# A minibinder against a Streptomyces glycosyltransferase

The target is a family 2 glycosyltransferase from Streptomyces, possibly a single domain of it. Its site comprises an exposed strand, a neighboring hydrophobic patch, and charged helices and loops.

Target sequence: MTPPDTPAHTATGTADPVHRAAGAEVSYAVVIPTLGRPCLKDCLRALAEAGEPWPDQVVLVDDRPEPGEPLPLEAAGPLQDRIRTTATGGRGPAAARNAGLAAVGTPWVVFLDDDVRVTPDWSRRLTADLAAADVRTGGVQGRLHVPLDAGRRHTDWERGTAGLEGAAWATADMAYRSAALRDVGGFDERFP

Starting binder: MKRLTVRGKFKGDRVFATFEAEDSDSDDPFTVEVEEDGDERTLTVTAPPREGIPVFEEALRAVR

Folding the sequences together gives this model.
């Protein structure tokens, strides 16, 4: 927390409450619903290895119906200091996303599936796209990788055991302006 | 009740979406429209608010 005793970081005494400090970097959170599958380690490792600008918050939402082994936060290396976990107990992906959104304090939020491995330049590309979004933009989707067998759905394990490189997995979900997502009511928890 | 319009504009491999929530007493079914004008592609989804974002994400997956 920066004290408001100087004008260098916050608008001290100003009545412009909707303004953010000029020149601030894009601040975003990453919400990751998870069932604790082994792929989560690769997801967290890839996120950490994408480098700066890192998310200011990572919210892991443990949606396992019953408690399991501790989630492998250490796979995120230094990024683990920004990880917060919460649990939804098997309420489904929409409820898990909403629980994660409730913990977000950043202007932007990105939802990643726990089997997504972002690319090494993901953080720089994401933040550049977020910075380029105009004030009316409520969502940004990054690069989408084509599934190897779009005509037939295979388990994630079959794709992983086939020795596929990480780029075949990288699918960016939407990044949302947190206020815009809240204004529309988040995700409908009735969807499976 | 609100109705949500999500309009996604494609720019290269990126999509930038705007959300507009409108008050409505209509239960109209959702719509999905794709417009292409030269190099510009736009995906527009309108739906009841609880369905708007999931429908948009599903449609986006199908279009990309």
């Amino acid at each position: 927390m920066t004290p408001p005793d100087t004008p260098a970081h916050t608008a001290t005494g100003t009545a412009d409450p909707v303004h953010r400090a000029a020149g601030a970097e894009v601040s975003y959170a990453v919400v990751i619903p998870t069932l604790g599958r082994p792929c989560l380690k690769d997801c967290l490792r890839a996120l950490a290895e994408a480098g700066e600008p890192w998310p200011d918050q990572v919210v892991l939402v443990d949606d396992r119906p019953e408690p399991g082994e501790p989630l492998p936060l250490e796979a995120a290396g230094p990024l683990q200091d920004r990880i917060r976990t919460t649990a939804t107990g098997g309420r489904g992906p929409a409820a898990a996303r909403n629980a994660g959104l409730a913990a977000v304090g950043t202007p932007w939020v990105v939802f990643l599936d726990d089997d997504v491995r972002v690319t090494p330049d993901w953080s720089r590309r994401l933040t550049a796209d977020l910075a380029a979004a105009d004030v009316r933009t409520g969502g940004v989707q990054g690069r989408l990788h084509v599934p190897l067998d779009a005509g037939r759905r295979h388990t994630d394990w079959e794709r992983g055991t086939a020795g596929l490189e990480g780029a075949a997995w990288a699918t960016a979900d939407m990044a949302y302006r947190s206020a815009a997502l809240r204004d529309v009511g988040g995700f409908d928890e009735r969807f499976p | 009740m609100k109705r949500l319009t999500v309009r996604g504009k494609f720019k290269g491999d990126r999509v930038f979406a705007t959300f507009e929530a409108e008050d409505s007493d209509s239960d109209d079914p959702f719509t999905v429209e794709v417009e292409e004008d030269g190099d510009e592609r736009t995906l527009t989804v309108t739906a009841p608010p609880r369905e708007g974002i999931p429908v948009f994400e599903e449609a986006l997956r199908a279009v990309r």

All structures here are modeled, so every effect on binding is a prediction, not a measurement.

The 64-residue binder pairs its second strand with target residues Gly138 to Gln141 and lays its helix alongside. Below, residues numbered up to 64 are the binder's, and higher numbers are the target's. Each trial modifies the current lead, initially the starting design.

## The paired strand and adjacent helix

Trial 1 puts methionine in place of Ala17, whose backbone hydrogen-bonds to Gly138 and Gly139, and isoleucine in place of Leu60, which rests against Gln141. The pair leaves the predicted hold looser than the current lead's. Met17 keeps the pairing and reaches Val140 and Met174, and Ile60 still meets Gln141, but Arg64 loses Leu144. The altered side chains may shift the helix.

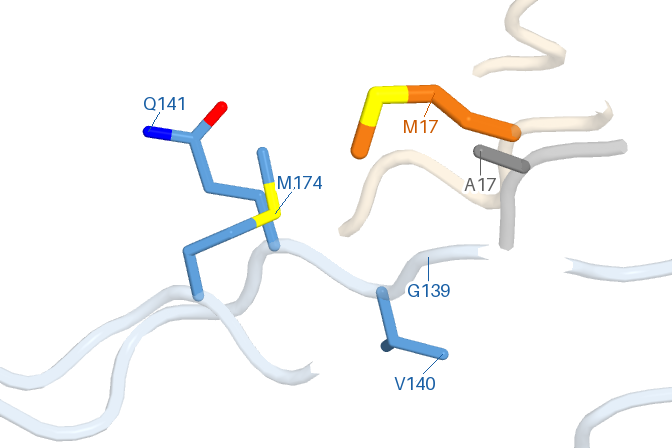
Methionine in place of Ala17 near Gly139, Val140 and Met174, with the old side chain gray, the new one orange and target residues blue. Here and below, any dashes link polar atoms that lie close in one sampled model; the description keeps to bonds found in a majority of the models.

Trial 2 puts proline in place of Ala17 and phenylalanine in place of Arg50, which lies against Asp188 near Arg190. This mutant should bind far less avidly, and no reliable pose emerges. Proline lacks an amide hydrogen and plausibly disrupts the strand pairing.

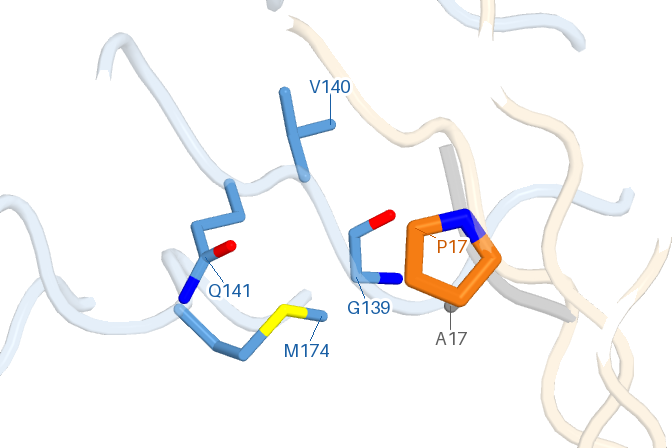
Proline in place of Ala17, overlaid on the current lead's pose near Gly139 and Val140.

Trial 3 combines leucine in place of Ala17, aspartate in place of the noncontacting Ser24, and proline in place of Arg50. The predicted interaction loses much of its strength, and its geometry is uncertain. Leucine may crowd the strand, or proline may distort the helix.

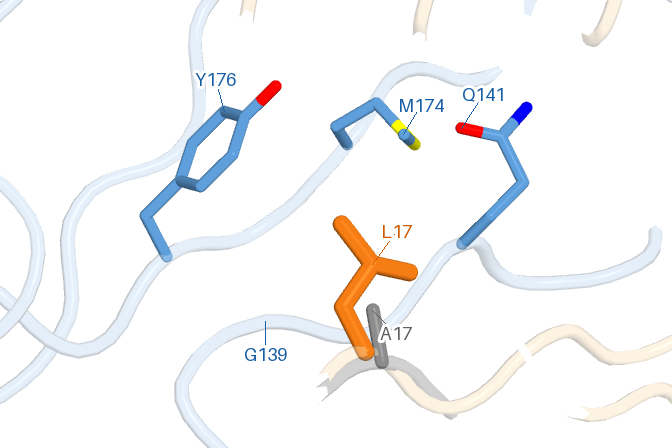
Leucine in place of Ala17 near Gly139, Met174 and Tyr176.

Trial 4 introduces phenylalanine in place of Ala17, tyrosine in place of Glu51, which contacts Phe191, and leucine in place of Glu57, which hydrogen-bonds to Tyr176. With these present, the hold is expected to loosen. Phe17 adds Val140, Met174 and Tyr176, and Leu57 trades its hydrogen bond for Met174, while Tyr51 only grazes Phe191. The added hydrophobic contact apparently fails to repay what is lost.

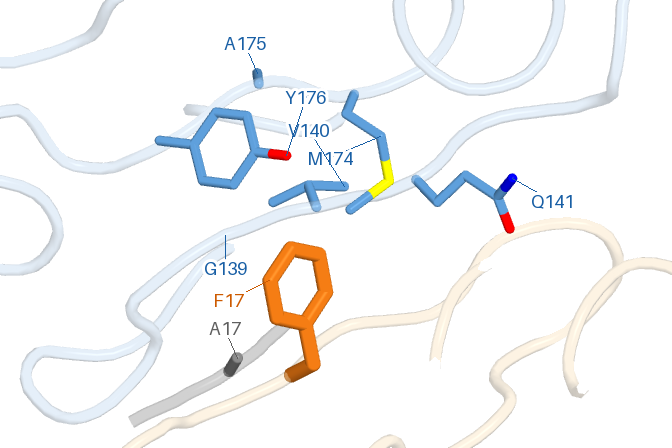
Phenylalanine in place of Ala17 near Val140, Met174 and Tyr176.

Trial 5 puts methionine in place of Phe19, glutamine in place of Glu57, and glutamate in place of Arg64. Phe19 sits against Gly138, Tyr176, Ala180 and Val184, while Arg64 hydrogen-bonds to Gln141 and the Gly142 backbone. The predicted hold is far looser, with no dependable pose. Losing either the aromatic ring or the arginine's hydrogen bonds could be responsible.

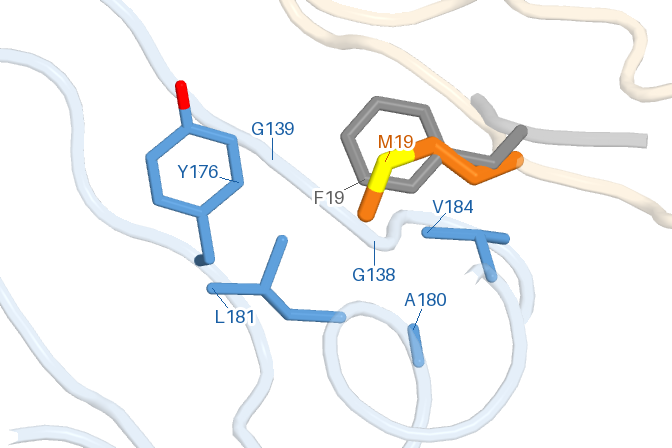
Methionine in place of Phe19 near Tyr176, Ala180 and Val184.

## The charged margins

Trial 6 tests aspartate in place of Thr18, which leans on Arg136, and tyrosine in place of Arg50. The mutant should bind less avidly than the current lead. Asp18 gains hydrogen bonds to Thr137 but approaches Asp134, and Tyr50 lies against Asp188 and Arg190. Repulsion from Asp134 may outweigh the new bonds.

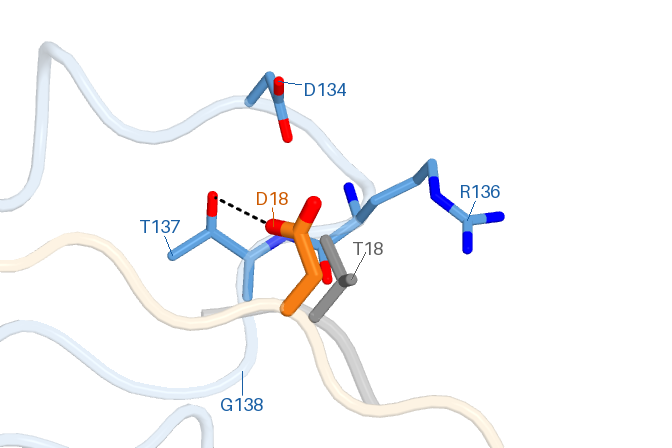
Aspartate in place of Thr18 near Asp134, Arg136 and Thr137.

Trial 7 puts aspartate in place of both Glu20 and Pro54, neither of which steadily touches the target. The predicted interaction gains strength, and this variant becomes the current lead. Asp54 hydrogen-bonds to the Asp188 backbone despite their like charges, Asp20 brushes Arg136, and Ile53 gains Leu181 and Val184. Removing a proline may let the helix seat more closely.

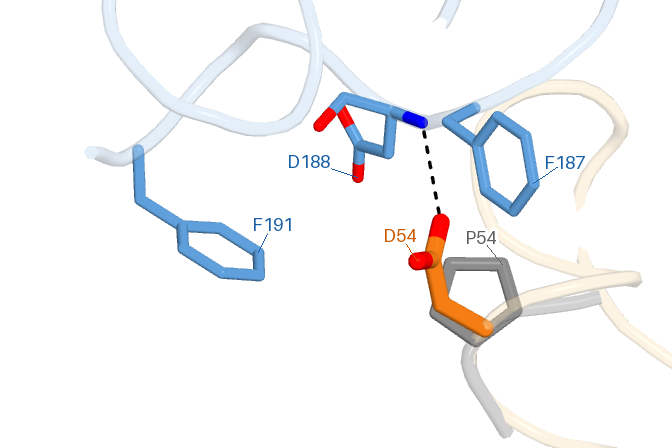
Aspartate in place of Pro54 near Phe187 and Asp188.

Trial 8 combines valine in place of Asp13, aspartate in place of Arg14, and alanine in place of Phe56. The original residues form salt bridges with Arg143 and Asp129 and contact Met174, respectively. The hold is expected to loosen sharply, and no clear pose is found. Both bridges are forfeited, and Asp14 would probably repel Asp129.

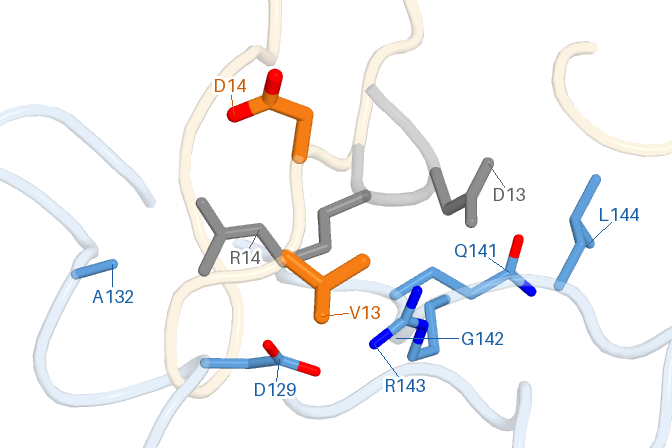
Aspartate in place of Arg14 and valine in place of Asp13, overlaid on the current lead's pose near Asp129 and Arg143.

Trial 9 puts phenylalanine in place of Leu4, which touches Val184, and of Ala17 and Glu57, which bond to the target strand and Tyr176. This leaves the predicted hold far looser and the pose unresolved. Phe17 allowed docking in trial 4, so the other rings, or their combined bulk, probably contribute.

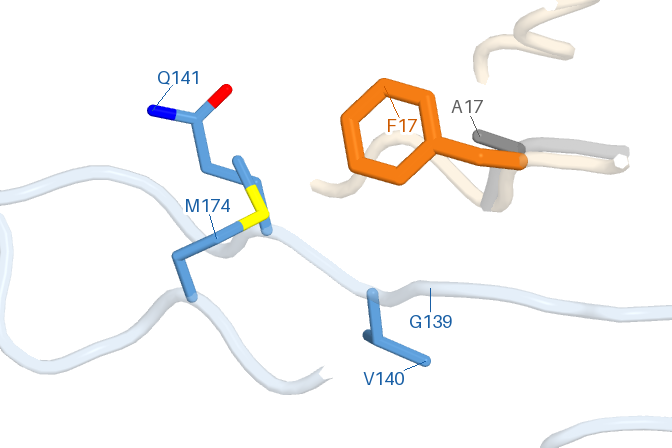
Phenylalanine in place of Ala17 near Gly139, Val140 and Met174.

Trial 10 introduces tyrosine in place of Arg14, phenylalanine in place of Pro49, which grazes Val184, and aspartate in place of Glu51, now salt-bridged to Arg190. The mutant should bind far less avidly and has no trustworthy pose. Tyrosine cannot supply the charge that pairs with Asp129, although the helix replacements may also matter.

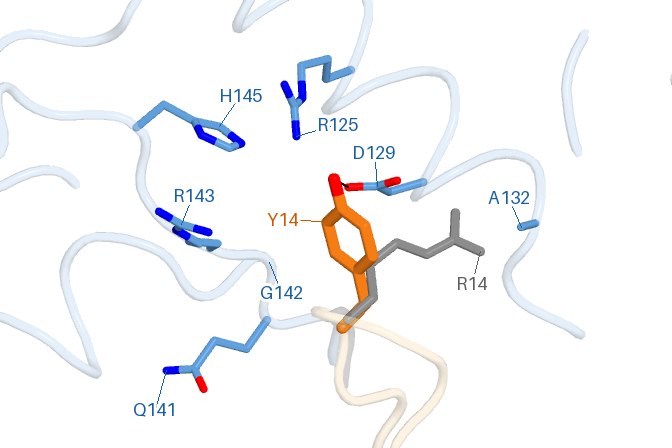
Tyrosine in place of Arg14 near Asp129 and Arg143.

Trial 11 puts glutamine in place of Arg50, now against Arg190, and alanine in place of Glu57, the partner of Tyr176. The predicted interaction keeps roughly its strength, and the current lead stays. Gln50 only skims Asp188 and Arg190, and Ala57 makes no steady contact. Either the original contacts matter little, or relief of repulsion offsets the lost hydrogen bond.

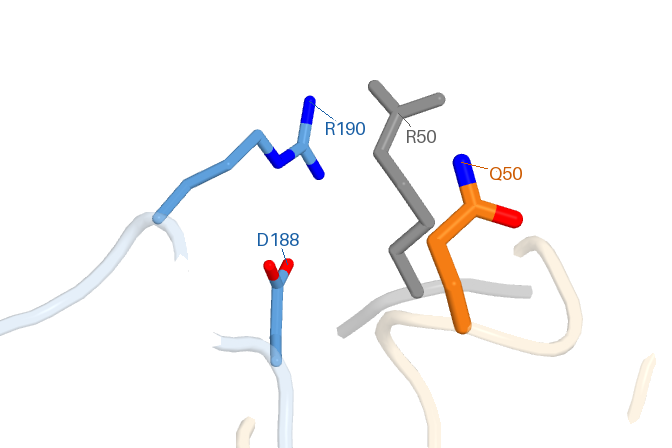
Glutamine in place of Arg50 near Asp188 and Arg190.

Trial 12 tests glutamate in place of Ala21 and aspartate in place of Ser26, both without steady target contact. The hold is expected to tighten, making this the current lead. Glu21 just reaches Asp183, Asp26 touches nothing steadily, and Asp54 gains Phe187. These small changes do not clearly explain the gain.

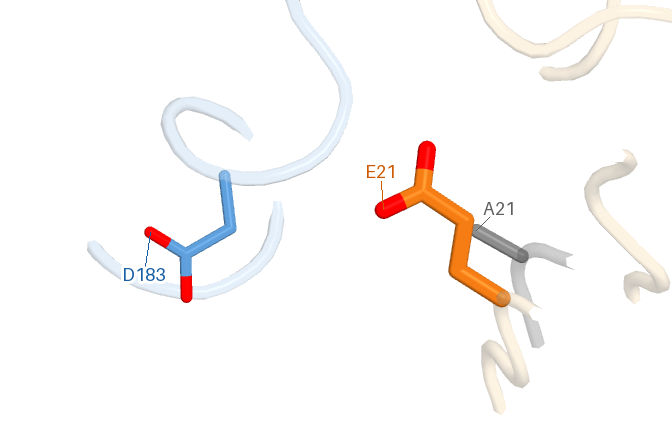
Glutamate in place of Ala21 near Asp183.

## The hydrophobic patch and its surroundings

Trial 13 puts tryptophan in place of Val15, whose backbone pairs with Gln141, and tyrosine in place of Pro49, beside Val184. The predicted hold is much looser, with no credible pose. Either large ring could obstruct close approach.

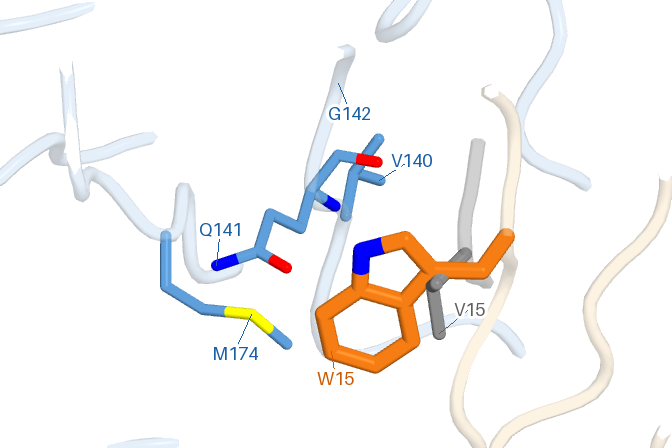
Tryptophan in place of Val15, overlaid on the current lead's pose near Gln141 and Met174.

Trial 14 puts glutamate in place of Arg14, the partner of Asp129, and aspartate in place of Phe19, in the hydrophobic patch. The mutant should bind far less avidly, and its placement is uncertain. It would likely set one acid against another and bury a second among nonpolar groups.

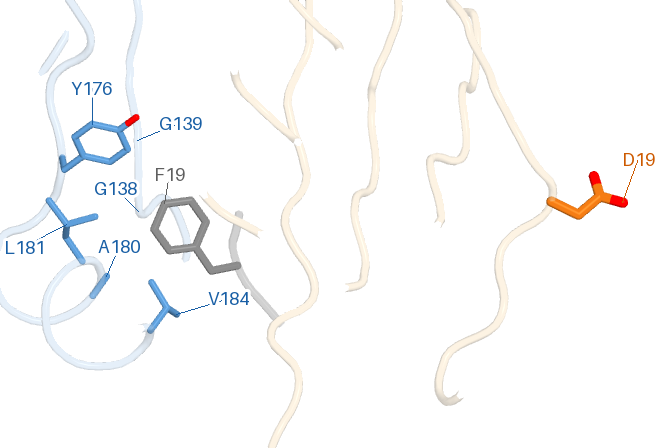
Aspartate in place of Phe19, overlaid on the current lead's pose near Tyr176, Ala180 and Val184.

Trial 15 combines lysine in place of Arg41, leucine in place of Pro49, and arginine in place of Ala62. Of the originals, only Pro49 touches the target, lightly at Val184. The predicted interaction gains strength, and the variant becomes the current lead. Leu49 settles against Val184 and Arg62 against Trp157, while Lys41 makes no steady contact. Leucine may fit where the aromatics tried at 49 do not, though no replacement is isolated.

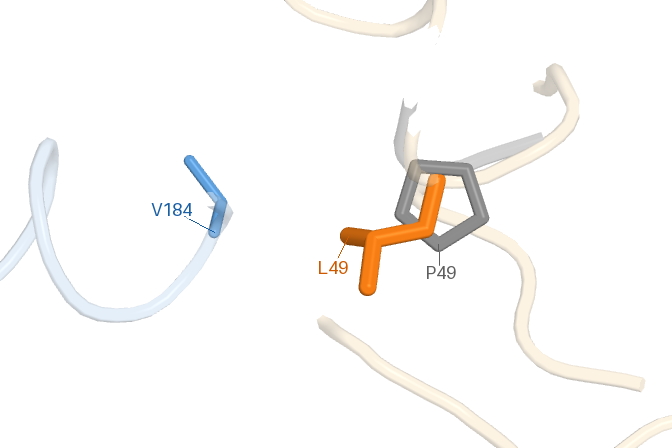
Leucine in place of Pro49 near Val184, with the earlier binder overlaid on the variant's pose.

Trial 16 puts glutamine in place of Glu58, which brushes Trp157, and serine in place of the noncontacting Ala59. The hold is expected to remain about the same, and the current lead stays. Neither new residue steadily engages the target, suggesting that these positions contribute little.

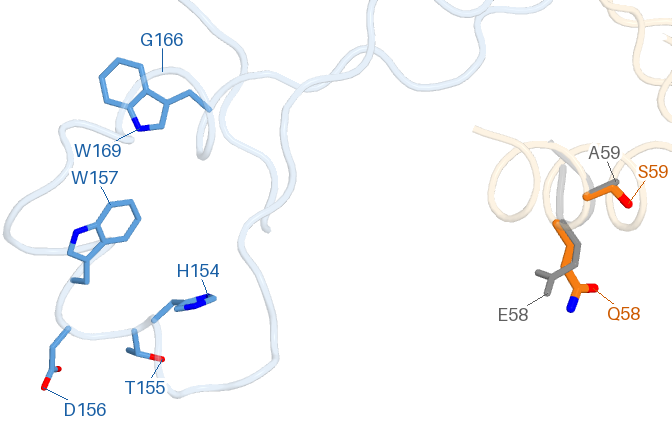
Glutamine in place of Glu58 and serine in place of Ala59 near Trp157 and Trp169.

Trial 17 puts isoleucine in place of Phe19, in the hydrophobic patch, and methionine in place of Ala59, which contacts nothing. The predicted hold is far looser. Ile19 retains Gly138 and Tyr176 but loses Ala180 and Val184, while Met59 stays clear of the target. Elsewhere, Asp13 loses its salt bridge, and Arg64 leaves Gly142 and Leu144 for the like-charged Arg143. Isoleucine probably underfills the patch, unsettling the wider interface.

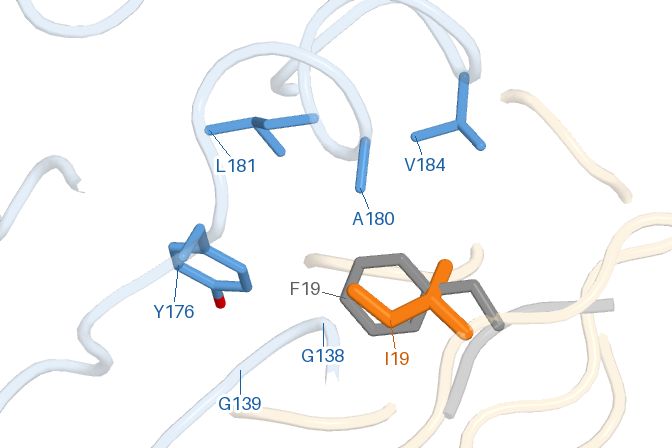
Isoleucine in place of Phe19 near Tyr176, Ala180 and Val184.

## The interface as a whole

The best design comes from trial 15 and carries Asp20, Glu21, Asp26, Lys41, Leu49, Asp54 and Arg62. It is predicted to bind far better than the start, with a confidently modeled interface.

Final binder: MKRLTVRGKFKGDRVFATFDEEDSDDDDPFTVEVEEDGDEKTLTVTAPLREGIDVFEEALRRVR

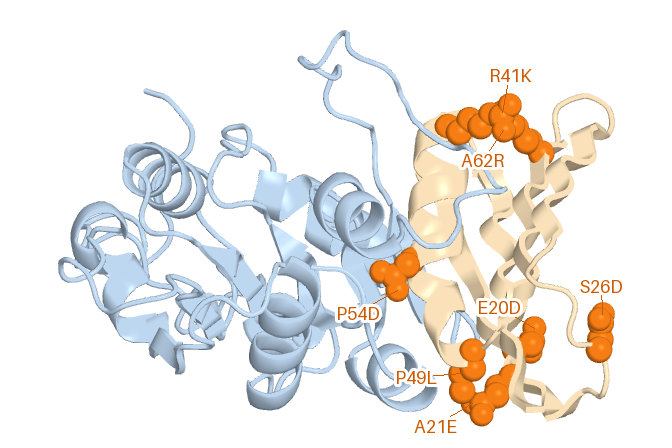
The final complex, with the target pale blue, the binder pale orange and side chains that differ from the start as orange spheres.

The predictions favor an intact strand pairing through binder positions 15 and 17, with compact valine and alanine side chains. Beside it, Phe16 covers target Ala133 and Val140, and Phe19 fills the patch at Tyr176, Ala180 and Val184, supported by aliphatic Leu4, Leu49 and Ile53. At the margins, they favor acidic Asp13 facing Arg143, basic Arg14 facing Asp129, and Asp54 bonding to the Asp188 backbone. Arginines at 61, 62 and 64 extend the contact to Trp169, Trp157 and Gln141.

Because replacements come in groups, their individual effects remain inferences. The predictions nonetheless argue against proline or bulk at 17, large rings at 15 or 49, removing the positive charge at 14, and giving up the aromatic ring at 19.